The most distinctive feature of this site was an acidic residue, an aspartate, directly beside a tryptophan on an exposed loop. Around the pair lay prolines, a glycine and several greasy side chains, with a glutamate on a nearby helix. The target was a putative pterin-4-alpha-carbinolamine dehydratase from Piscirickettsiaceae, and the binder was a nanobody.

Target sequence: MTTEIALKDQSCETIEKGSKAMIIPRIESYLSQMPGWDVPLDYQTLTKTFSFKNYHQTVAFVNAITWVAHKEDHHPEICFGYNECKVILTTHSIKGISQNDFIMAAKIDALLD
Starting binder sequence: QVQLVESGGGSVQAGGSLRLSCAASGSTSNIESMGWFRQAPGKEREGVAALRKSTGSTYYANSVKGRFTVSLDNAKNTVYLQMNSLKPEDTALYYCAAKVVTKDESGQNIYQTYWGQGTQVTVSA

Co-folded model of the target and the binder:
């Protein structure tokens, strides 16, 4: 058994041309460790909706995500309103999900620790 | 706590048709979507078709569009895959999947995917 670095402590990497999207068994393995995140059965996106008390907390969370996205150079789609923020992660160059999507998801979860 | 049982697999000549069925049992009220996947020997499992229960919206892999149709009988919690114009490259073990959504004590959505054991489809030239 090798020692694995936690997703939140990993760094997003440049996706090489011609790389394949993550296979379903590996996606399901990561999802079992990530409450609240979902991958619909088309296996294209990794999504979670976060709820907050008010608009201020919601916008603050959005801003924190954008900082992480900038540092990792991997950018989610973010949809938010008064007290909810939906985060949608995908890797467009491979038309699917990559390790980077799970790294970002874990770092985003960690913002609320 | 969802069990999925596939049926309807078999052998057929190229150009033929088969209809797969997948019956869900157990805690079926929380099923959000159902779908079909396949895995040929030496290849990765791939998505074939899926259907969202609440909206009826569907997804198809490009390789099967126009030939396969997914449908759902809500009363029986049974998803079907009608496979027409079958080709030898459609030969695979076909799996049913169901995505279930529940809420934890704090109201957060919890998603789980359940898989069937698979049914073999073999298409001879």
């Amino acid at each position: 058994m090798t020692t694995e670095i936690a997703l939140k402590d990993q760094s997003c990497e440049t996706i090489e041309k011609g790389s394949k999207a993550m296979i379903i068994p590996r996606i399901e393995s990561y999802l079992s460790q990530m409450p609240g995140w979902d991958v619909p059965l088309d296996y294209q996106t990794l999504t979670k909706t976060f709820s907050f008390k008010n608009y201020h907390q919601t916008v603050a969370f959005v801003n924190a995500i954008t900082w992480v996205a900038h540092k990792e150079d991997h950018h989610p789609e973010i949809c938010f309103g008064y007290n909810e923020c939906k985060v949608i992660l995908t890797t467009h160059s491979i038309k699917g999900i990559s390790q980077n999507d799970f790294i970002m998801a874990a770092k985003i979860d960690a913002l609320l620790d | 706590q969802v069990q999925l049982v596939e049926s309807g697999g078999g052998s057929v000549q190229a150009g033929g048709s088969l209809r797969l069925s997948c019956a869900a049992s157990g805690s079926t009220s929380n099923i959000e979507s159902m779908g079909w996947f396949r895995q040929a020997p030496g290849k990765e499992r791939e998505g074939v078709a899926a259907l969202r229960k609440s909206t009826g919206s569907t997804y198809y892999a490009n390789s099967v569009k126009g030939r396969f149709t997914v449908s759902l009988d809500n009363a029986k919690n049974t998803v079907y895959l009608q496979m027409n114009s079958l080709k030898p490259e459609d030969t695979a073990l076909y799996y049913c999947a169901a995505k279930v959504v529940t809420k934890d004590e704090s109201g957060q959505n919890i998603y789980q995917t359940y898989w069937g054991q698979g049914t073999q489809v073999t298409v001879s030239a």

Numbering ran sequentially along each chain. The structures and the shifts in binding were all computed by a structure prediction model; nothing was measured.

The aspartate was the target's Asp38, and its neighbor was Trp37. In the starting design, the binder's Lys99, in the third binding loop (CDR3), formed a salt bridge with Asp38, hydrogen-bonded to the backbone of Val39 and rested against Leu41. The binder's Tyr111 lay against Gly36, Trp37 and Asp38. Nearby, its Gln108 and Ile110 touched Pro35, Asn109 made a backbone-to-backbone hydrogen bond with Gly36, and Thr113 hydrogen-bonded to Glu28. Framework residues Phe37, Glu44 and Trp115 covered Ile23, Ile24, Leu41 and Tyr43. Each design below was compared with the incumbent, the best design so far.

## Design 1: Glu32 to Lys, Lys99 to Arg

This design changed one residue in CDR1 and one in CDR3. Entry note: the double mutant was predicted to bind the target less tightly than the incumbent. Glu32 had made no steady contact, whereas Lys32 formed a salt bridge with the target's Asp38. Arg99 kept its bridge to Asp38 and added one to Glu28. On paper these were gains, so the contacts did not explain the result. The starting design remained the incumbent.

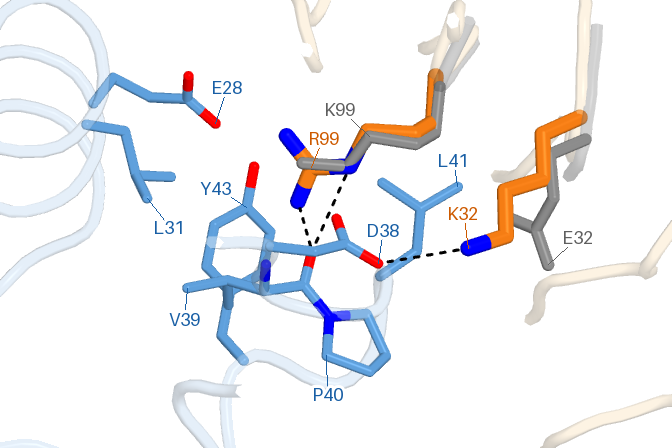
Close-up of Glu32 to Lys and Lys99 to Arg near the target's Glu28 and Asp38, with old side chains gray, new ones orange and target residues blue. Each close-up shows one of several predicted models, with close polar atoms joined by dashes; the discussion ignores those that don't recur across predictions.

## Design 2: Lys99 to Arg, Gln108 to Thr

Both mutations sat in CDR3. My guess, following the model, was that the pair weakened binding. Arg99 again bridged the target's Glu28 and Asp38, and also hydrogen-bonded to Tyr43. Thr108 still touched Pro35 but lost Gln108's contact with Gly36 and its hydrogen bond to Lys48. The shorter side chain's lost reach may have mattered, though the two changes could not be separated. The incumbent stayed.

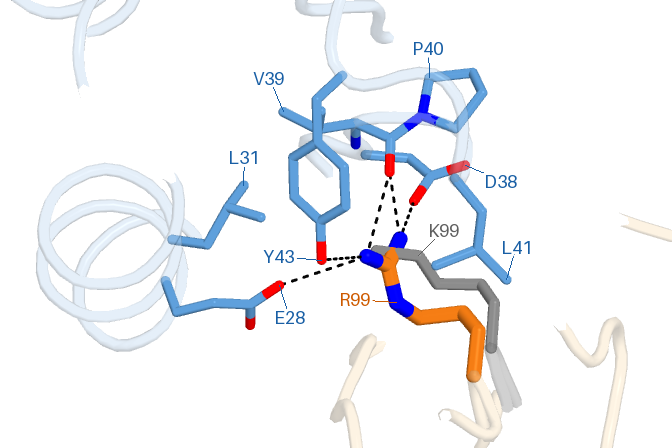
Close-up of Lys99 to Arg beside the target's Glu28, Asp38 and Tyr43.

## Design 3: Ser33 to Gln, Tyr111 to Asp

Here the mutations fell in CDR1 and CDR3. Following them, the binder was expected to bind the target less tightly. Gln33 did more than Ser33, which had only grazed Leu41: it touched Pro40 and Leu41 and hydrogen-bonded to Leu41's backbone. Asp111, however, gave up Tyr111's contacts with Gly36 and Trp37 and put a negative charge near the target's Asp38. Repulsion between like charges probably contributed. The incumbent was unchanged.

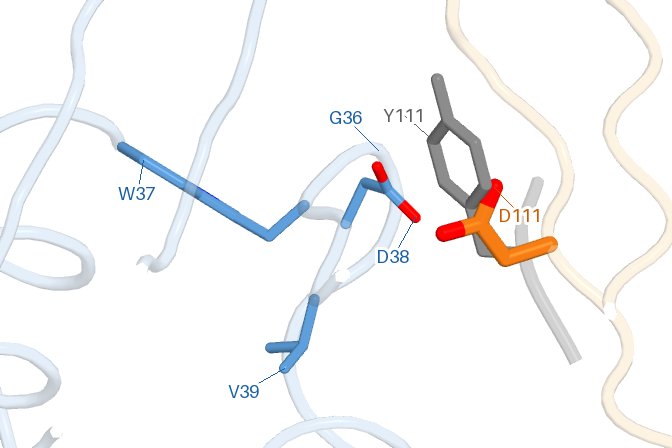
Close-up of Tyr111 to Asp beside the target's Gly36, Trp37 and Asp38.

## Design 4: Thr28 to Val, Arg52 to Glu, Gln108 to Thr

This design combined mutations in CDR1, CDR2 and CDR3. With all three engineered in, the target was predicted to find the binder a tighter partner. Neither residue 28 nor the new Glu52 made steady contact; Arg52 had merely brushed Pro40. Thr108 kept Pro35 but again lost Gly36 and Lys48, while the binder's Ala50 now touched Leu41. The contacts offered little explanation, and no single mutation could take the credit. This triple mutant became the incumbent.

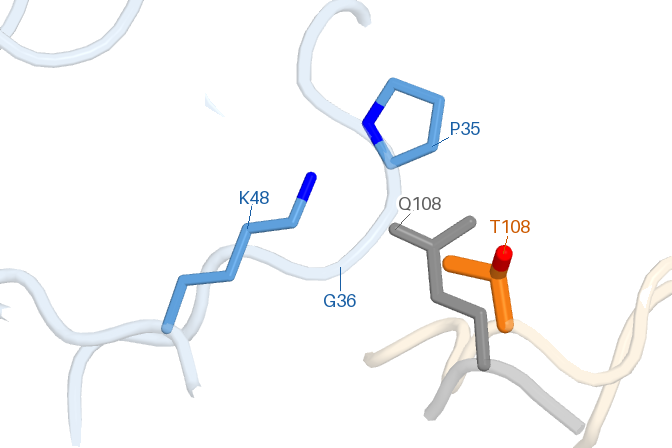
Close-up of Gln108 to Thr beside the target's Pro35, Gly36 and Lys48.

## Design 5: Lys99 to Arg, Ile110 to Leu, Thr113 to Leu

All three mutations were in CDR3. Annotation for the binder: together they made it bind the target much worse, by the model's prediction. The incumbent's Lys99 had held Asp38, Ile110 had touched Pro35 and Thr113 had hydrogen-bonded to Glu28. For the variant, the model settled on no binding arrangement it could trust, so the replacement contacts could not be read. The incumbent stood.

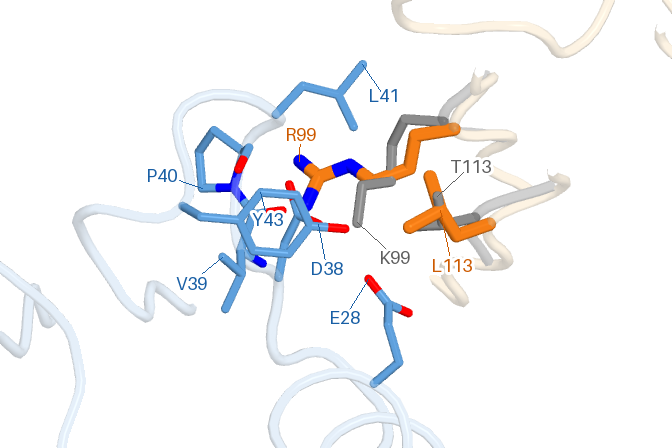
Close-up of Lys99 to Arg and Thr113 to Leu, with the variant laid onto the earlier design's pose near the target's Glu28 and Asp38.

## Design 6: Ala50 to Lys, Tyr111 to His

One mutation lay in CDR2, the other in CDR3. Placed in the incumbent, the pair was predicted to shift binding strongly in the unfavorable direction. Ala50 had rested on the target's Leu41; Lys50 made only glancing contact there and with Pro40 and Asp42. His111 hydrogen-bonded to Asp38 but lost Gly36 and Trp37. A plausible reason is that a charged lysine suited greasy Leu41 poorly. The incumbent carried on.

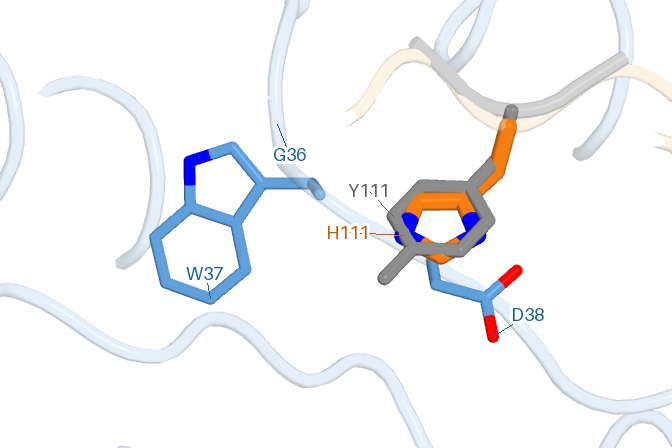
Close-up of Tyr111 to His beside the target's Gly36, Trp37 and Asp38.

## Design 7: Lys99 to Arg, Lys103 to Arg, Asn109 to Pro

This was another CDR3 triple. Entry note: the variant was predicted to bind the target less tightly than the incumbent. Arg99 bridged the target's Glu28 and Asp38 as before. Residue 103 touched nothing steadily in either form. Pro109 kept the backbone-to-backbone hydrogen bond with Gly36 and even rested against that glycine. Nothing in these contacts accounted for the loss, and the incumbent remained.

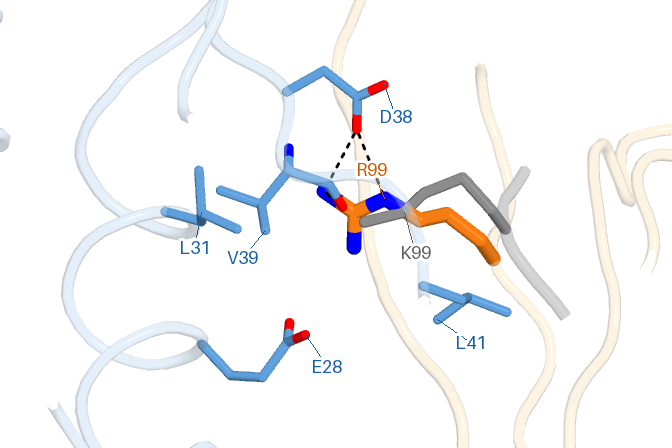
Close-up of Lys99 to Arg beside the target's Glu28, Asp38 and Val39.

## Design 8: Lys99 to Arg, Ile110 to Leu

These were two of design 5's three mutations, without the change at 113. My guess, again following the model, was that they weakened binding. Arg99 made its usual two salt bridges, and Leu110 touched the target's Pro35 just as Ile110 had, so the contacts did not explain the loss. The comparison with design 5 was still useful: adding Thr113 to Leu to this pair turned a plain predicted loss into a large one. The incumbent stayed.

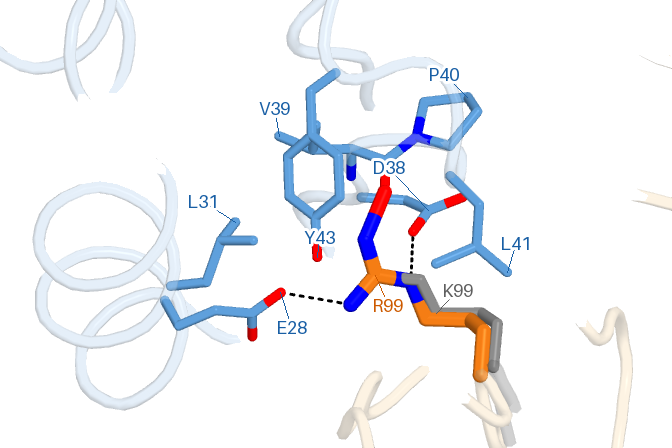
Close-up of Lys99 to Arg beside the target's Glu28, Asp38 and Leu41.

## Design 9: Thr108 to Ser, Thr113 to Asp

Both mutations were in CDR3. Following them, the binder was expected to bind the target much less tightly. Thr108 had touched Pro35, and Thr113 had hydrogen-bonded to the target's Glu28. The model gave no trustworthy placement for the variant. An aspartate facing Glu28 would set negative against negative, a likely but unproven part of the trouble. The incumbent was kept.

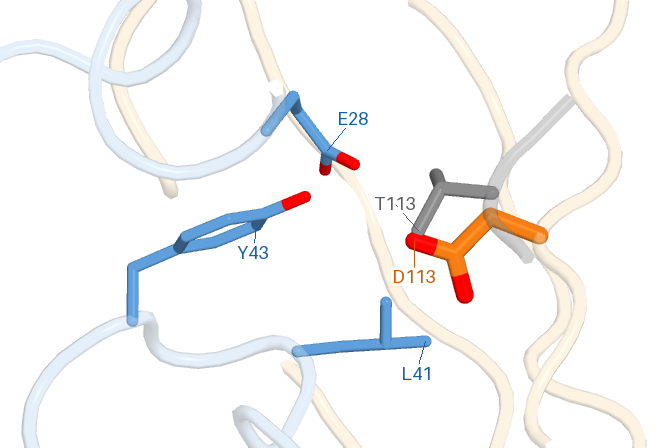
Close-up of Thr113 to Asp beside the target's Glu28, Leu41 and Tyr43.

## Design 10: Glu32 to Lys, Thr55 to Asp

The mutations sat in CDR1 and CDR2. With both engineered in, the target was predicted to find the binder a tighter partner. In the incumbent, Glu32 had placed a negative charge close to the target's Asp38; Lys32 replaced that clash with a salt bridge. Residue 55 made no steady contact before or after. The charge reversal was the likelier source of the gain, though Asp55 was never tested apart from it. This design became the incumbent.

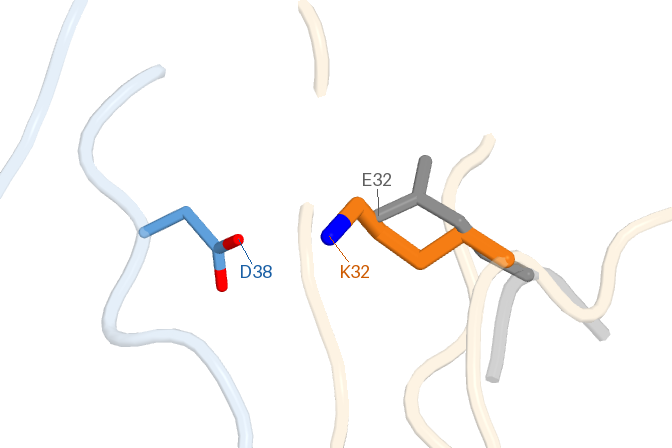
Close-up of Glu32 to Lys beside the target's Asp38.

## Design 11: Lys99 to Arg, Thr113 to Ile

This design paired two CDR3 mutations. Annotation for the binder: the pair made it bind the target better, as predicted. Arg99 bridged both Glu28 and Asp38, kept its hydrogen bond to Val39's backbone and touched Leu41. Ile113 gave up Thr113's hydrogen bond to Glu28 but rested against that residue, and Ser33 now touched Leu41. Arg99 had made similar contacts in losing designs, so its partners and background seemed to matter. The pair was carried forward as the incumbent.

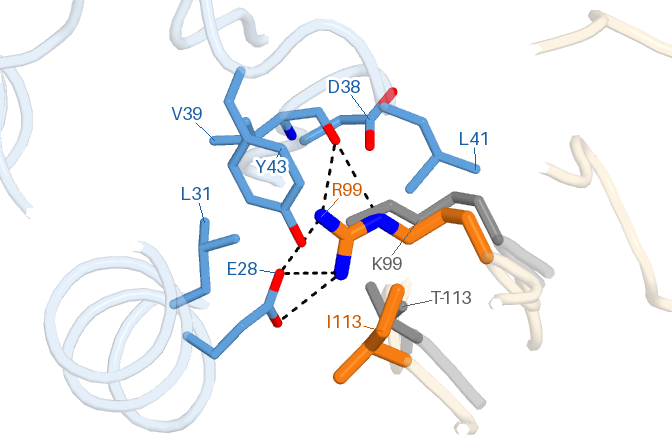
Close-up of Lys99 to Arg and Thr113 to Ile beside the target's Glu28 and Asp38.

## Design 12: Ser33 to Gly, Arg99 to Glu

The mutations fell in CDR1 and CDR3. Placed in the incumbent, they were predicted to shift binding strongly in the unfavorable direction. Ser33 had touched Leu41, and Arg99 had bridged two acidic target residues, Glu28 and Asp38. The model found no reliable pose for the variant. Reversing the charge at 99 probably turned attraction into repulsion. The incumbent stood.

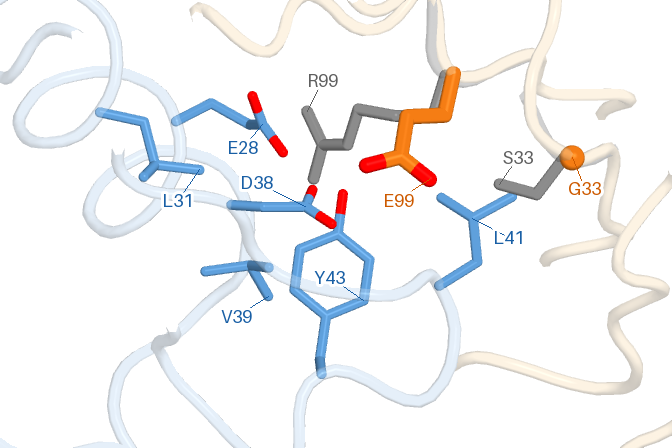
Close-up of Ser33 to Gly and Arg99 to Glu, with the variant laid onto the earlier design's pose near the target's Glu28, Asp38 and Leu41.

## Design 13: Tyr59 to Asn, Arg99 to Lys, Tyr111 to Leu

This triple touched CDR2 once and CDR3 twice. Entry note: the variant was predicted to bind the target far less tightly than the incumbent. Tyr59 had rested on Asp42, Arg99 had held Glu28 and Asp38, and Tyr111 had covered Gly36, Trp37 and Asp38. The variant's pose could not be trusted, so the damage could not be assigned to any one change. The incumbent remained.

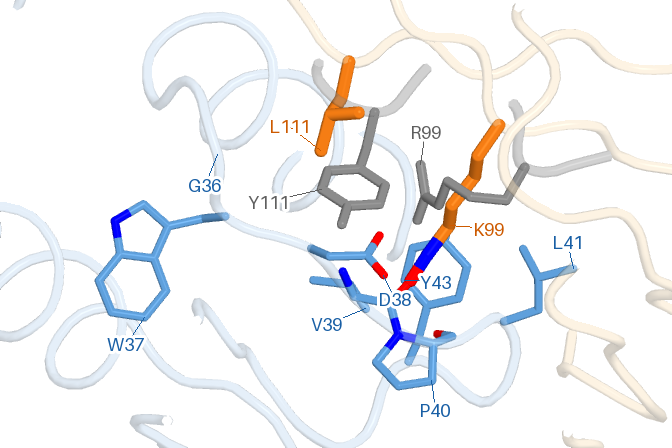
Close-up of Arg99 to Lys and Tyr111 to Leu beside the target's Trp37, Asp38 and Val39.

## Design 14: Asn109 to His, Tyr111 to Ala

Two nearby CDR3 residues changed. My guess, with the model, was that the pair weakened binding. His109 kept the backbone-to-backbone hydrogen bond with Gly36 and added a side-chain hydrogen bond to that glycine's backbone. Ala111 lost Gly36, Trp37 and Asp38, touching the target's Leu31 instead. The loss of a large aromatic surface probably outweighed the gain at 109. The incumbent was unchanged.

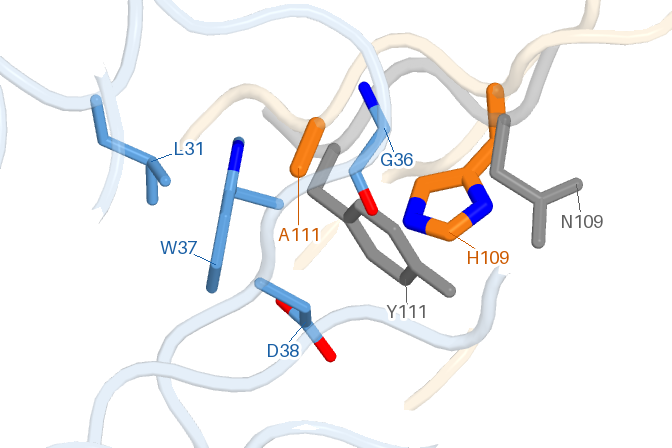
Close-up of Asn109 to His and Tyr111 to Ala beside the target's Leu31, Gly36 and Trp37.

## Design 15: Ser33 to Arg, Asn109 to His

The mutations were in CDR1 and CDR3. Following them, the binder was expected to bind the target much less tightly. Arg33 formed a salt bridge with Asp38 and still touched Leu41, while His109 preserved the backbone pairing with Gly36. Arg99, though, lost its contact with Leu41. Perhaps a third positive side chain crowded an Asp38 already served by Lys32 and Arg99. The incumbent stayed.

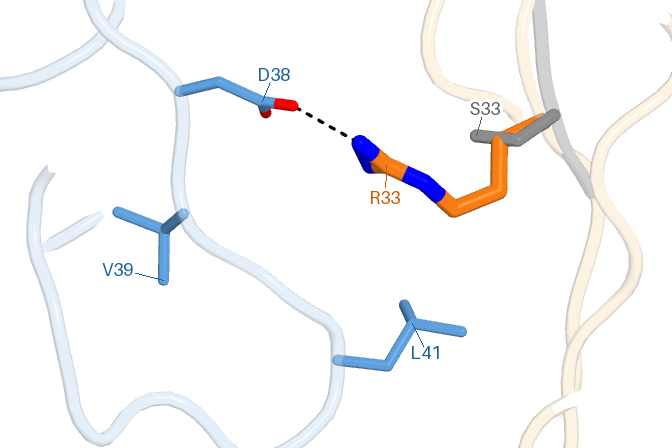
Close-up of Ser33 to Arg beside the target's Asp38, Val39 and Leu41, with the old binder laid onto the new pose.

## Design 16: Lys32 to Arg, Tyr59 to Leu, Tyr111 to Leu

One mutation fell in each binding loop. With all three engineered in, the target was predicted to find the binder a much looser partner. Arg32 kept the bridge to Asp38, and Leu59 still touched Asp42. Leu111 met Leu31 and Asp38 but lost Gly36 and Trp37, and Arg99 lost its bridge to Asp38. Leucine, though greasy, lacked tyrosine's aromatic ring, which may have counted. The incumbent held.

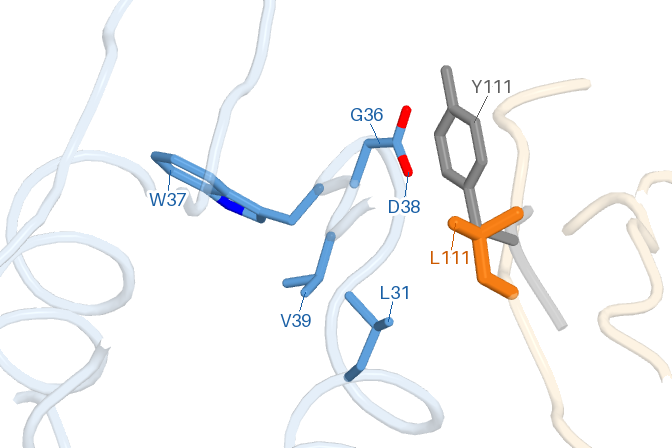
Close-up of Tyr111 to Leu beside the target's Leu31, Trp37 and Asp38.

## Design 17: Ala97 to Leu, Tyr111 to Asn

Both mutations were in CDR3. Annotation for the binder: they made it bind the target much worse, according to the prediction. Residue 97 made only marginal contact in either form, shifting from Leu41 to Tyr43. Asn111 hydrogen-bonded to Trp37's backbone and touched Leu31, but lost Tyr111's broader contacts. Ser33, Phe37 and Arg99 all came away from Leu41. The incumbent remained.

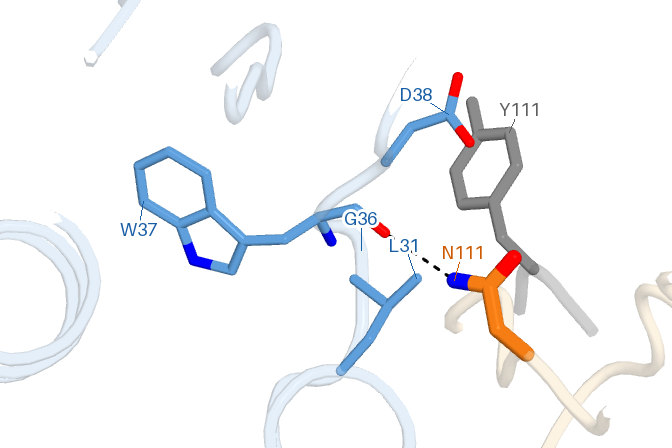
Close-up of Tyr111 to Asn beside the target's Leu31, Trp37 and Asp38.

## Design 18: Thr108 to Ala, Tyr111 to Asn, Ile113 to Thr

This was a third look at Asn or Leu chemistry in CDR3's Tyr111 position, alongside two other changes. Placed in the incumbent, the trio was predicted to shift binding strongly in the unfavorable direction. Ala108 still touched Pro35, and Thr113 regained its hydrogen bond to Glu28. Asn111 hydrogen-bonded to Trp37's backbone and touched Asp38, but no longer covered Gly36. The small polar side chain probably replaced tyrosine poorly. The incumbent stood.

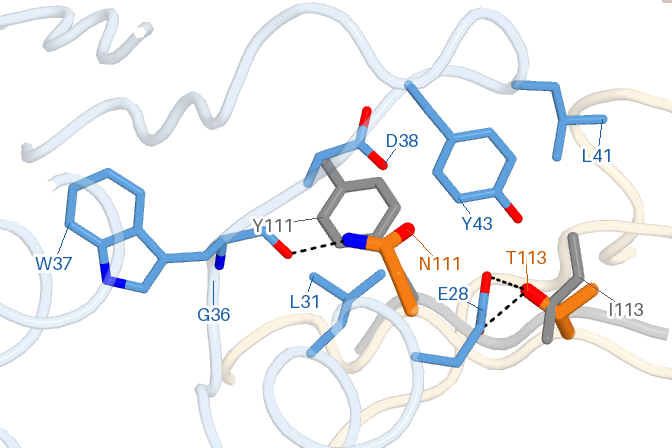
Close-up of Tyr111 to Asn and Ile113 to Thr beside the target's Glu28, Trp37 and Asp38.

## Design 19: Arg99 to Leu, Tyr111 to His

Both mutations hit major CDR3 contacts. Entry note: the variant was predicted to bind the target far less tightly than the incumbent. Arg99 had bridged Glu28 and Asp38, and Tyr111 had covered Gly36, Trp37 and Asp38. No dependable pose emerged for the variant. Leu99 carried no charge to offer the two acids, a probable part of the loss. The incumbent was retained.

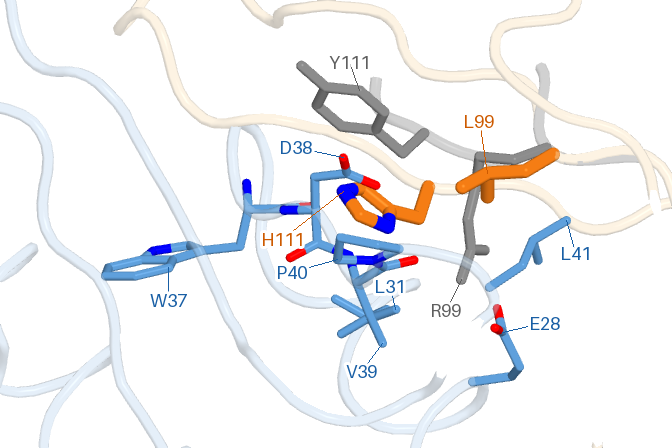
Close-up of Arg99 to Leu and Tyr111 to His, with the variant laid onto the earlier design's pose near the target's Glu28, Trp37 and Asp38.

## What this target wants from a binder

The best design overall was design 11, which carried the mutations of designs 4, 10 and 11 together. It was predicted to bind far more tightly than the starting design.

Final binder sequence: QVQLVESGGGSVQAGGSLRLSCAASGSVSNIKSMGWFRQAPGKEREGVAALEKSDGSTYYANSVKGRFTVSLDNAKNTVYLQMNSLKPEDTALYYCAARVVTKDESGTNIYQIYWGQGTQVTVSA

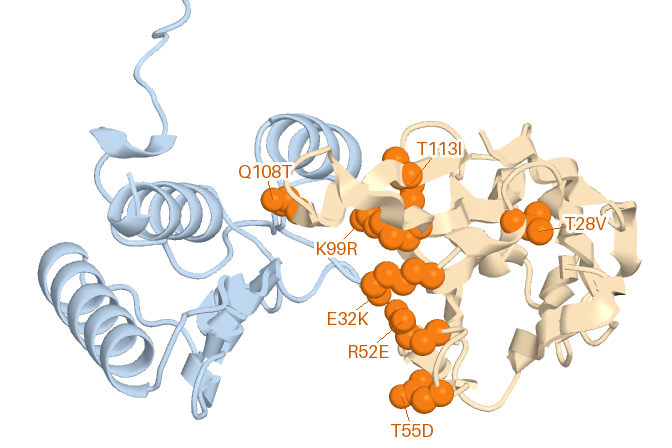
The whole final complex, with the target pale blue, the binder pale orange and the side chains that differ from the start shown as orange spheres.

The predictions favored a positive side chain at binder position 99, facing the target's Glu28 and Asp38. Glu and Leu there came with large losses, though always with a partner mutation. Arg was not simply better than Lys: it won only alongside Ile113, in a background already holding Lys32. At 32, Lys looked preferable to Glu near Asp38, but it too lost in one combination.

Position 111 favored Tyr, set against Gly36, Trp37 and Asp38. Asp, His, Leu, Ala and Asn all lost, each in company, so the pattern was consistent rather than proven. At 113, beside Glu28, Ile was accepted; Leu deepened a loss, and Asp is best avoided. Small residues at 33 and 50 suited the surface around Leu41, as larger or charged replacements there appeared only in losing designs, and so did Gly33.

Positions 108 and 110 needed only modest side chains against Pro35, and 109 contributed mainly through its backbone pairing with Gly36. Tyr59 was best left alone, on limited evidence. Framework residues Phe37, Glu44 and Trp115 were never varied, so their importance remained an assumption. Above all, the predictions warned against extra negative charge near Glu28 and Asp38, and against counting new contacts as proof of tighter binding.